Scientist: The target is endoribonuclease YbeY from an unclassified Candidatus Dependentiae bacterium: MIFIKNSQKKIKIDINKIEQKLQKLLNFLKMKDFDVSLWFTTDTTIRKFNKKYRKKDKATDILSFPYHVHLKPGQKIEIKTEEDNNLGDIIISLKFVKKHSELDGVDFNLYINILLVHGIAHLLGYDHETDSDFKVMQKFEKSLLSEICGKN

The starting binder is a nanobody: QVQLVESGGGSVQAGGSLRLSCAASGSTSSITKYGWFRQAPGKEREGVAALNIYNGLTYYADSVKGRFTVSLDNAKNTVYLQMNSLKPEDTALYYCAADTSSSLGQSLPEYYDYWGQGTQVTVSA

Computed backbone of the complex, before any changes:
Amino acid sequence: MIFIKNSQKKIKIDINKIEQKLQKLLNFLKMKDFDVSLWFTTDTTIRKFNKKYRKKDKATDILSFPYHVHLKPGQKIEIKTEEDNNLGDIIISLKFVKKHSELDGVDFNLYINILLVHGIAHLLGYDHETDSDFKVMQKFEKSLLSEICGKN
Amino acid sequence: QVQLVESGGGSVQAGGSLRLSCAASGSTSSITKYGWFRQAPGKEREGVAALNIYNGLTYYADSVKGRFTVSLDNAKNTVYLQMNSLKPEDTALYYCAADTSSSLGQSLPEYYDYWGQGTQVTVSA
Repeated sequence: MIFIKNSQKKIKIDINKIEQKLQKLLNFLKMKDFDVSLWFTTDTTIRKFNKKYRKKDKATDILSFPYHVHLKPGQKIEIKTEEDNNLGDIIISLKFVKKHSELDGVDFNLYINILLVHGIAHLLGYDHETDSDFKVMQKFEKSLLSEICGKN
Repeated sequence: QVQLVESGGGSVQAGGSLRLSCAASGSTSSITKYGWFRQAPGKEREGVAALNIYNGLTYYADSVKGRFTVSLDNAKNTVYLQMNSLKPEDTALYYCAADTSSSLGQSLPEYYDYWGQGTQVTVSA
């Protein structure tokens, strides 16, 4: 199930469309019954989390907190309890994303889609700390992005 | 762990062209994006062009759109800035920048952890 919290008022976003995109990603991954929590928040709030959990005292666009902290890319999640259906939490600052999309001349909805895909990949144990991890994650995210950026 | 060395700067008359090169060395496989920045005397450093090699997004400042092109030779770990139809206001010290995070921002200096020393471009009327 997709759980979305929106605690910011400045940036308009279609929660129903975001929920549909996230569910479409889970369906594509054959993980339709897994839970994902998404929190749209402010620069101030995400800065606090970035400082506390990443030791970086600045705002950012996204933070991800996997429930399955030892999961490796492509590894199947073992369900022993109902809590194991939880993939974890994604936090996005919409003001940060809106500002950067405008500064970079990139469509806001495309930025959001890229971040949703990136958040899911991180919850599933992907990272980019080595050359091979970078290429594996990049390929995975490209396939996910094509599922939700499809038109026609 | 990433070193950047710019080259290709010089003097050119207005309307001319230059191609800047930025050779990356060290932990280059971790690089997710490259940026070109410039700074004229008495002005703040500004973003000129950028390429995110992770997701394929590009950035160009409005003042250079249609005239400048960023590209990458991945085999040589070298990013290029092709500058056409140069104007006197393009005169500046040009910097190459790179980043290894998954951050999406391209246009601001704070998005980049690694910087070259710069190469001078001078465009005469």

Where do they meet?

Colleague: Numbering each chain sequentially, the binder's CDR2 sets Tyr54 against the target helix bearing Phe134 and Glu141. In CDR3, Leu104 rests on the target's Tyr111, Ile114 and Leu115, while binder Gln106 and Ser107 hydrogen-bond to target Asp104. All structures and outcomes here are predictions, with no experimental backing.

Scientist: How does S102L, in CDR3, compare with the start?

Colleague: It is a predicted improvement, and is kept. Serine hydrogen-bonds to target His118; leucine instead lies against target His128 and Met137, and binder Ser30 and Thr100 gain hydrogen bonds. These and the nonpolar contact plausibly outweigh the lost bond.

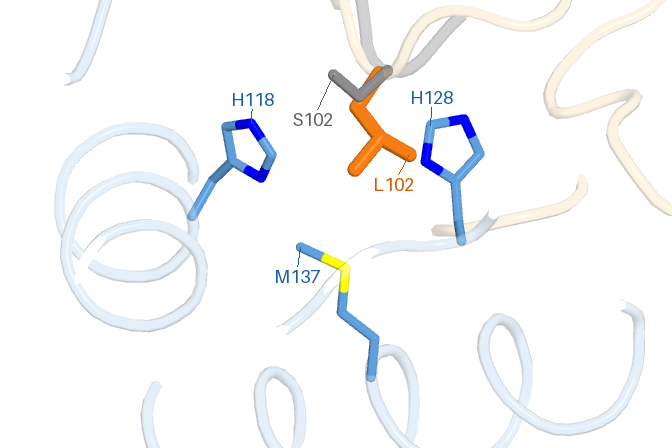
S102L near target His118, His128 and Met137, with the old side chain gray, the new one orange and target residues blue. Only one of the repeated predictions is pictured each time, with dashes for its possible hydrogen bonds; the description keeps to bonds found in a majority of the models.

Scientist: How does binding shift, if at all, with Y54R and Q106M?

Colleague: Sharply downward, in the prediction. Binder Tyr54 had covered target Phe134, Met137, Gln138 and Glu141, and Gln106's backbone had bonded to target Asp104. The variant cannot be placed reliably, and neither edit can be singled out.

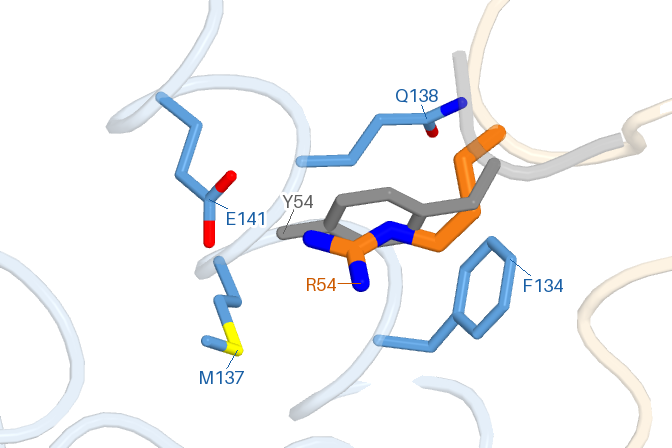
Y54R laid onto the earlier design's pose, near target Phe134, Met137, Gln138 and Glu141.

Scientist: What do I31T, I53T, L102W and L108A, spanning all three loops, do to the complex's strength?

Colleague: Nothing notable is predicted, so they are dropped. Tryptophan reaches target Ile114, Leu115 and His118, but the binder loses position 53's backbone bond to target Gln138 and position 108's contact with target Leu103. Gains and losses may cancel.

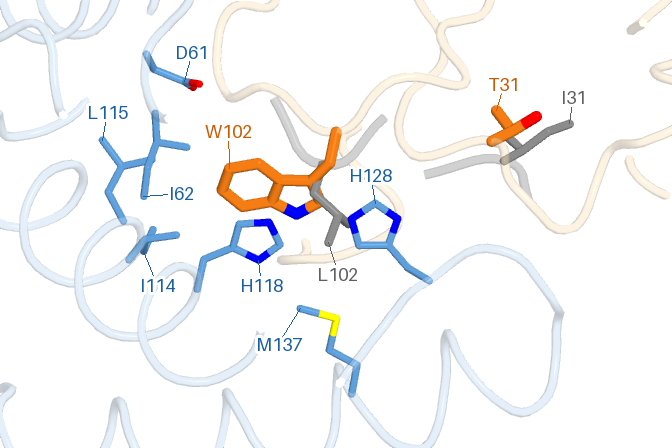
L102W and I31T, with target Ile114, Leu115, His118 and His128.

Scientist: Verdict on E110W, in CDR3?

Colleague: Predicted to be very detrimental. Glutamate only grazes target Lys58, and the tryptophan design has no dependable placement. Lost charge or added bulk could matter, but that faint contact explains little.

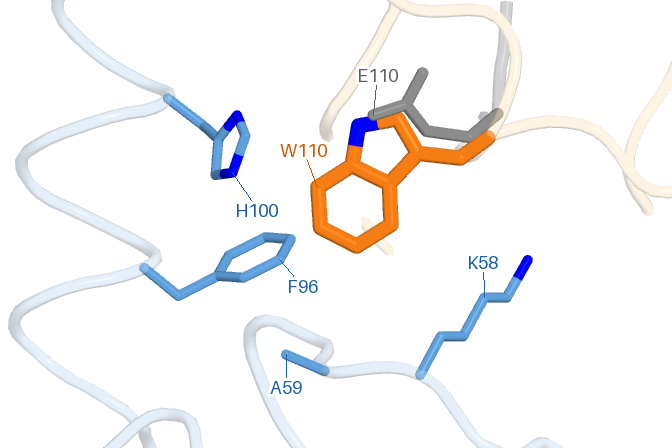
E110W, with target Lys58, Phe96 and His100.

Scientist: Does the Y54H design bind better or less well than the best design so far?

Colleague: Less well, as modelled. Histidine keeps most of tyrosine's contacts but loses the hydrogen bond to target Met137's backbone, perhaps because it is shorter.

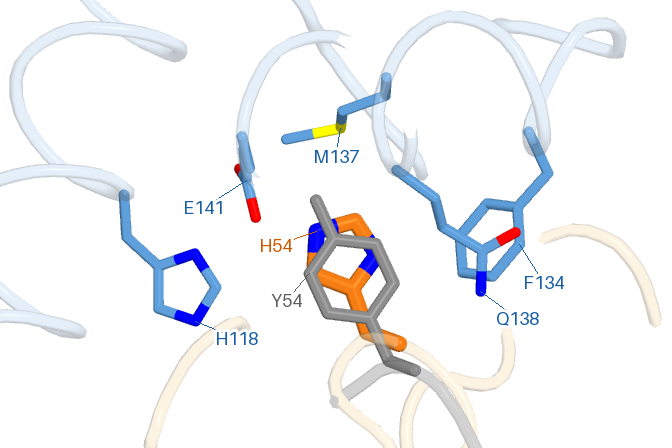
Y54H, with target Phe134, Met137, Gln138 and Glu141.

Scientist: Do T28G and Y54R strengthen or weaken the complex?

Colleague: They are predicted to strengthen it, and both are carried forward. Binder Arg54 lies against target His118 and Met137, and its positive charge makes a salt bridge with Glu141 where tyrosine made a hydrogen bond. Position 28, in CDR1, has no lasting contact either way. Other contacts rearrange too, with binder Asn55 bonding to target His118, so the salt bridge is only a possible cause.

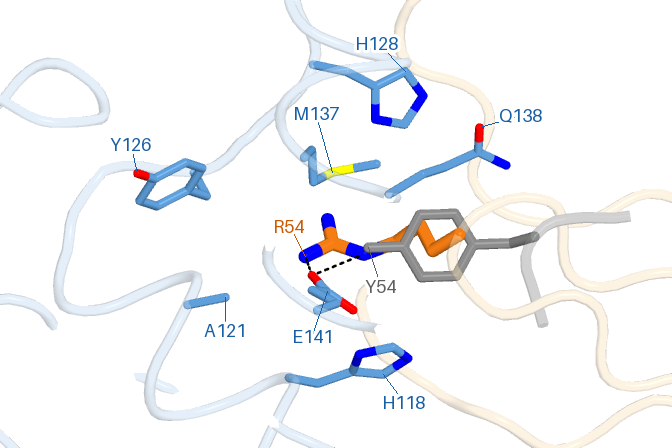
Y54R, with target His118, Met137 and Glu141.

Scientist: Do L102Y and S103H represent an improvement?

Colleague: No, a large predicted regression, with no trustworthy binding arrangement. In the best design so far, Leu102 now sits against target His122 and Ser103 bonds to target Asp61. Two rings may crowd that space.

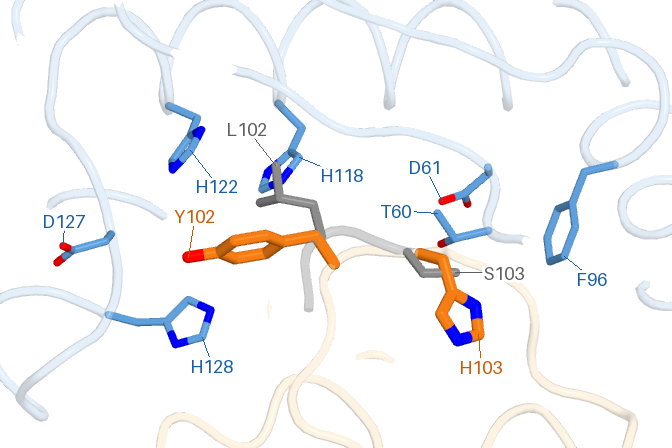
L102Y and S103H, with target Asp61, His118 and His122.

Scientist: How does binding shift with Q106M alone?

Colleague: Predicted binding falls steeply, and the binder's position becomes uncertain. Glutamine bonds to target Asp104 through its backbone, which methionine also has, so the contacts leave this unexplained.

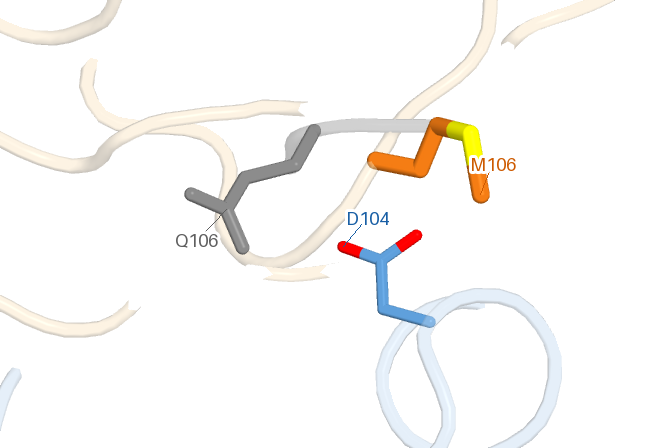
Q106M laid onto the earlier design's pose, beside target Asp104.

Scientist: What do S29T, S30I, L104F and G105A do to the complex?

Colleague: They greatly weaken it in the prediction, leaving no reliable fit. Binder Leu104 had nestled among target Tyr111, Ile114, Leu115 and His118, and binder Ser29 had bonded to target Glu129's backbone. Larger residues at 104 and 105 may not fit, though the CDR1 edits could contribute.

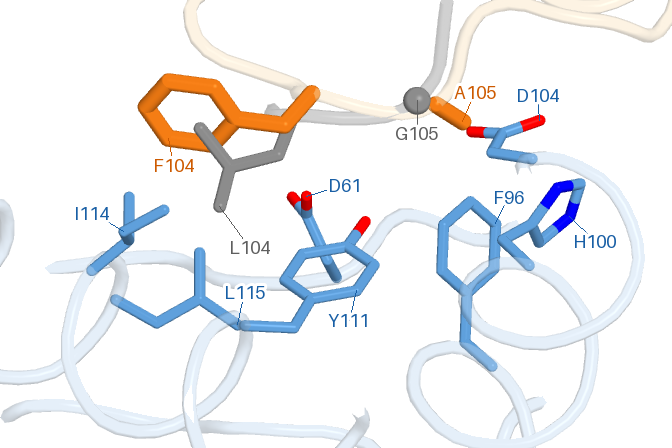
L104F and G105A, with target Asp61, Tyr111, Ile114 and Leu115.

Scientist: Verdict on L102F?

Colleague: Strongly detrimental to predicted binding. Phenylalanine meets target His122 just as leucine does, so the contacts offer no explanation.

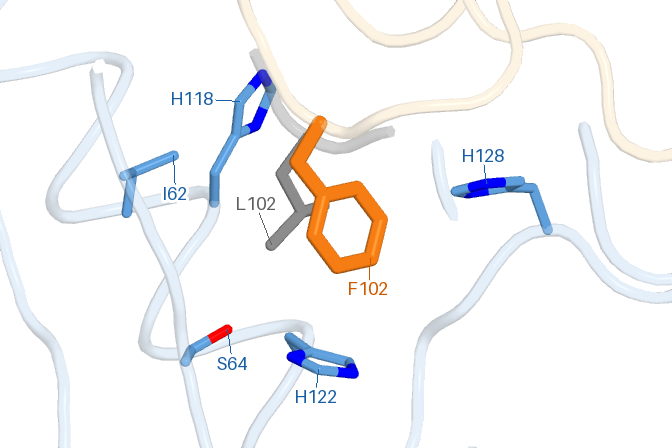
L102F, with target His118, His122 and His128.

Scientist: How well does N52V, in CDR2, bind beside the best design so far?

Colleague: Far less well, by prediction. Either residue only brushes target His118, but binder Asn55 loses its hydrogen bond to that histidine. Polar Asn52 may help hold the loop in shape.

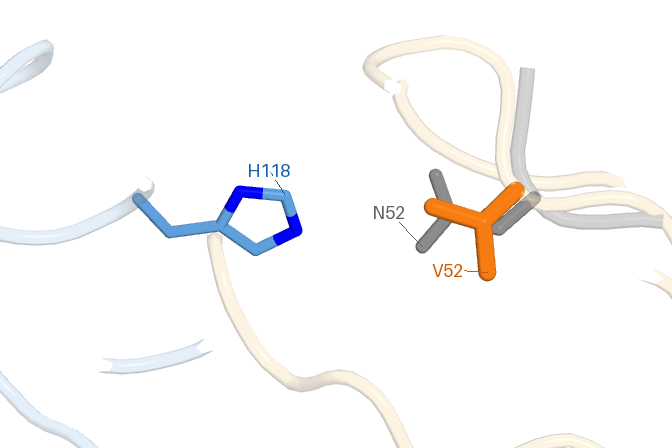
N52V, beside target His118.

Scientist: Does Y111D, in the binder's CDR3, strengthen or weaken the complex?

Colleague: It strengthens the modelled complex and is kept. Tyrosine lay against target His100 and hydrogen-bonded to it; aspartate only skims target Lys58, Phe96 and His100. Binder Leu108 now settles against target His100 and Leu103, although a few contacts elsewhere go. Removing the ring may let the loop seat better.

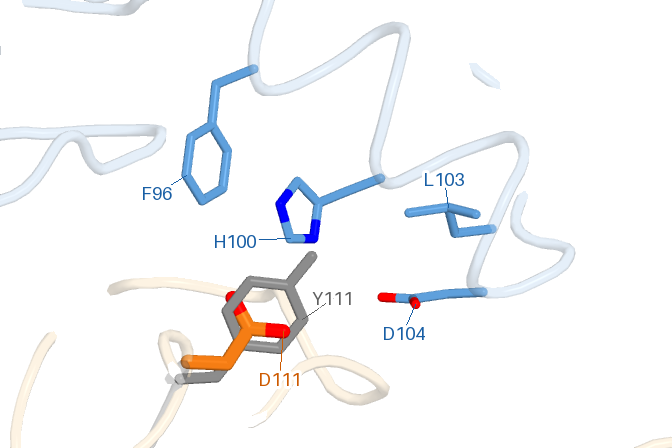
Y111D, with target Phe96, His100 and Leu103.

Scientist: Are S30K, N55A, S101G and Q106M together an improvement or a regression?

Colleague: A predicted improvement, and all four stay. Binder Ser30 hardly reached target His128; lysine bonds to it backbone to backbone, rests on target Phe134 and forms a salt bridge with target Asp131. Binder Ala55 and Gly101 make little or no contact. Met106 keeps the backbone bond to target Asp104 and also leans on it. Lys30 is a tempting explanation, but no design isolates it. Q106M hurt on its own, so its effect appears to depend on context.

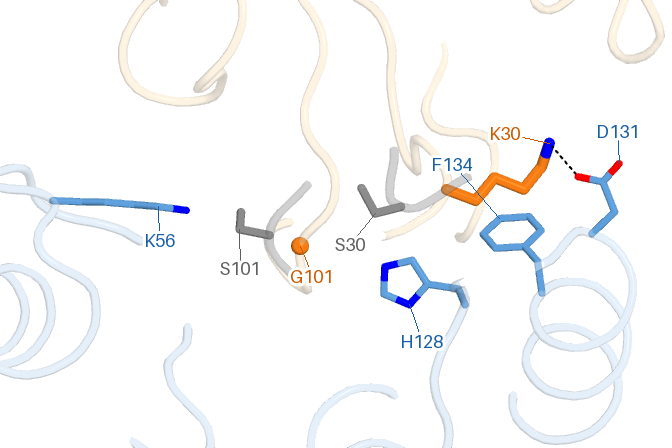
S30K and S101G, with target Lys56, His128, Asp131 and Phe134.

Scientist: How does binding shift with the reversal R54Y?

Colleague: Downward, as computed. Tyrosine touches more target residues, but replaces the salt bridge to target Glu141 with a hydrogen bond, and binder Leu102 leaves target His118 and His122. This suggests that pairing charges here is worth more than broader contact.

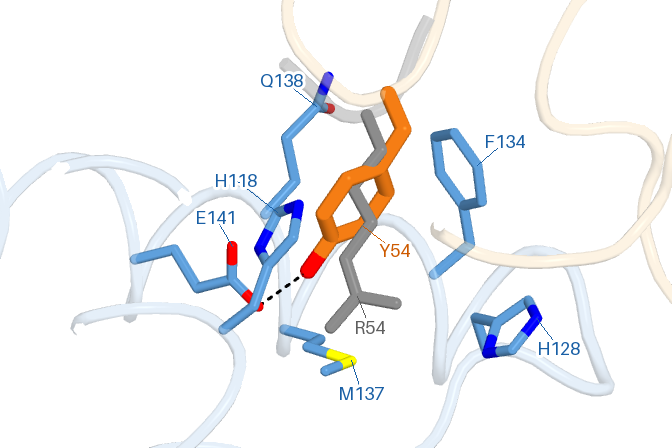
R54Y, with target His118, Phe134, Met137 and Glu141.

Scientist: What does S107D do to the complex's strength?

Colleague: It is expected to weaken it greatly. Serine's side chain hydrogen-bonds to target Asp104. Aspartate keeps the backbone bond but sets one negative charge beside another, and repulsion probably outweighs its new contact with target Leu103.

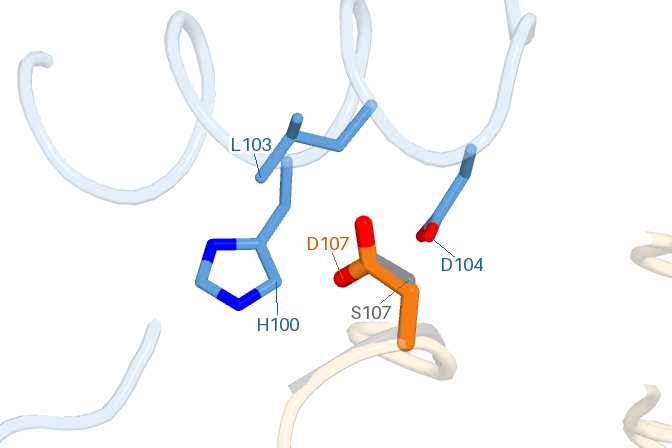
S107D, with target His100, Leu103 and Asp104.

Scientist: Verdict on T100S, L102I, S103N and G105L, all in CDR3?

Colleague: Highly detrimental in the prediction. Binder Ser100 keeps the backbone bond to target His128. However, position 102 loses its hold on target His118 and His122, 103 its bond to target Asp61, and 105 its backbone bonds to target Asp61 and Tyr111. Leu105 reaches target Phe96 and His100, apparently too little compensation, though no single edit can be blamed.

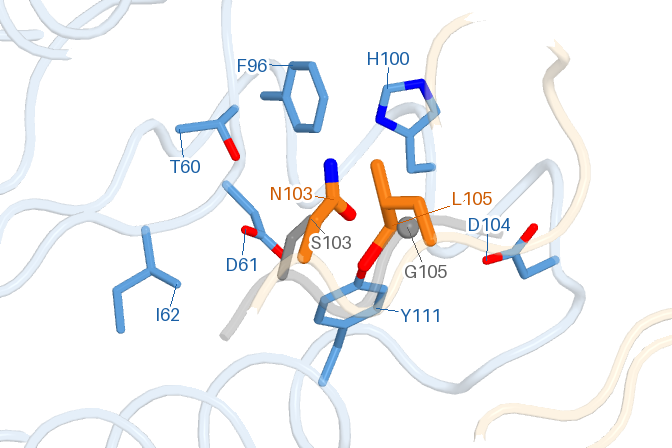
G105L and S103N, with target Asp61, Phe96, His100 and Tyr111.

Scientist: Which design is best overall?

Colleague: The one carrying T28G, S30K, Y54R, N55A, S101G, S102L, Q106M and Y111D. Its interface is confidently modelled, and it is predicted to bind far better than the start: QVQLVESGGGSVQAGGSLRLSCAASGSGSKITKYGWFRQAPGKEREGVAALNIRAGLTYYADSVKGRFTVSLDNAKNTVYLQMNSLKPEDTALYYCAADTGLSLGMSLPEDYDYWGQGTQVTVSA

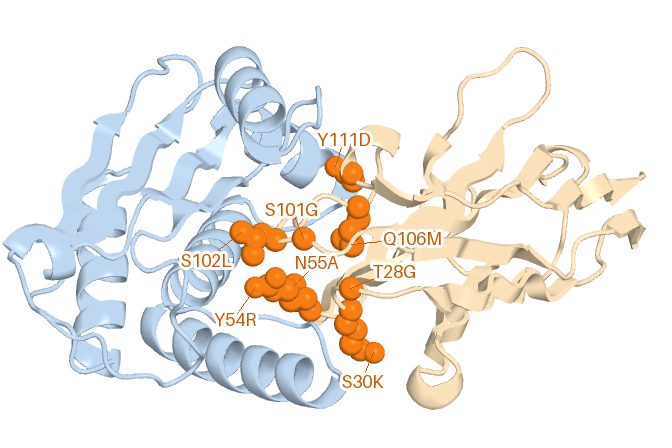
The final complex, with the target pale blue, the binder pale orange and side chains that differ from the start as orange spheres.

Scientist: What does this target want from a binder?

Colleague: The predictions favor positive side chains facing two target acids: Arg54 at Glu141 and, less certainly, Lys30 at Asp131. In CDR3 they favor leucine at 102 by the target's histidines, and the best design retains Leu104 in the hydrophobic patch and Leu108 against target Leu103. Small Ser103, Gly105 and Ser107 supply hydrogen bonds to target Asp61 and Asp104. Aspartate is preferred to tyrosine at binder position 111, and binder Asp113 pairs with target Lys56 and Lys58.

On the binder, the predictions disfavor a negative charge at 107, phenylalanine at 102, and combinations that enlarge 103 to 105. They also disfavor valine at 52 and tryptophan at 110, even though the residues those replace had scarcely met the target.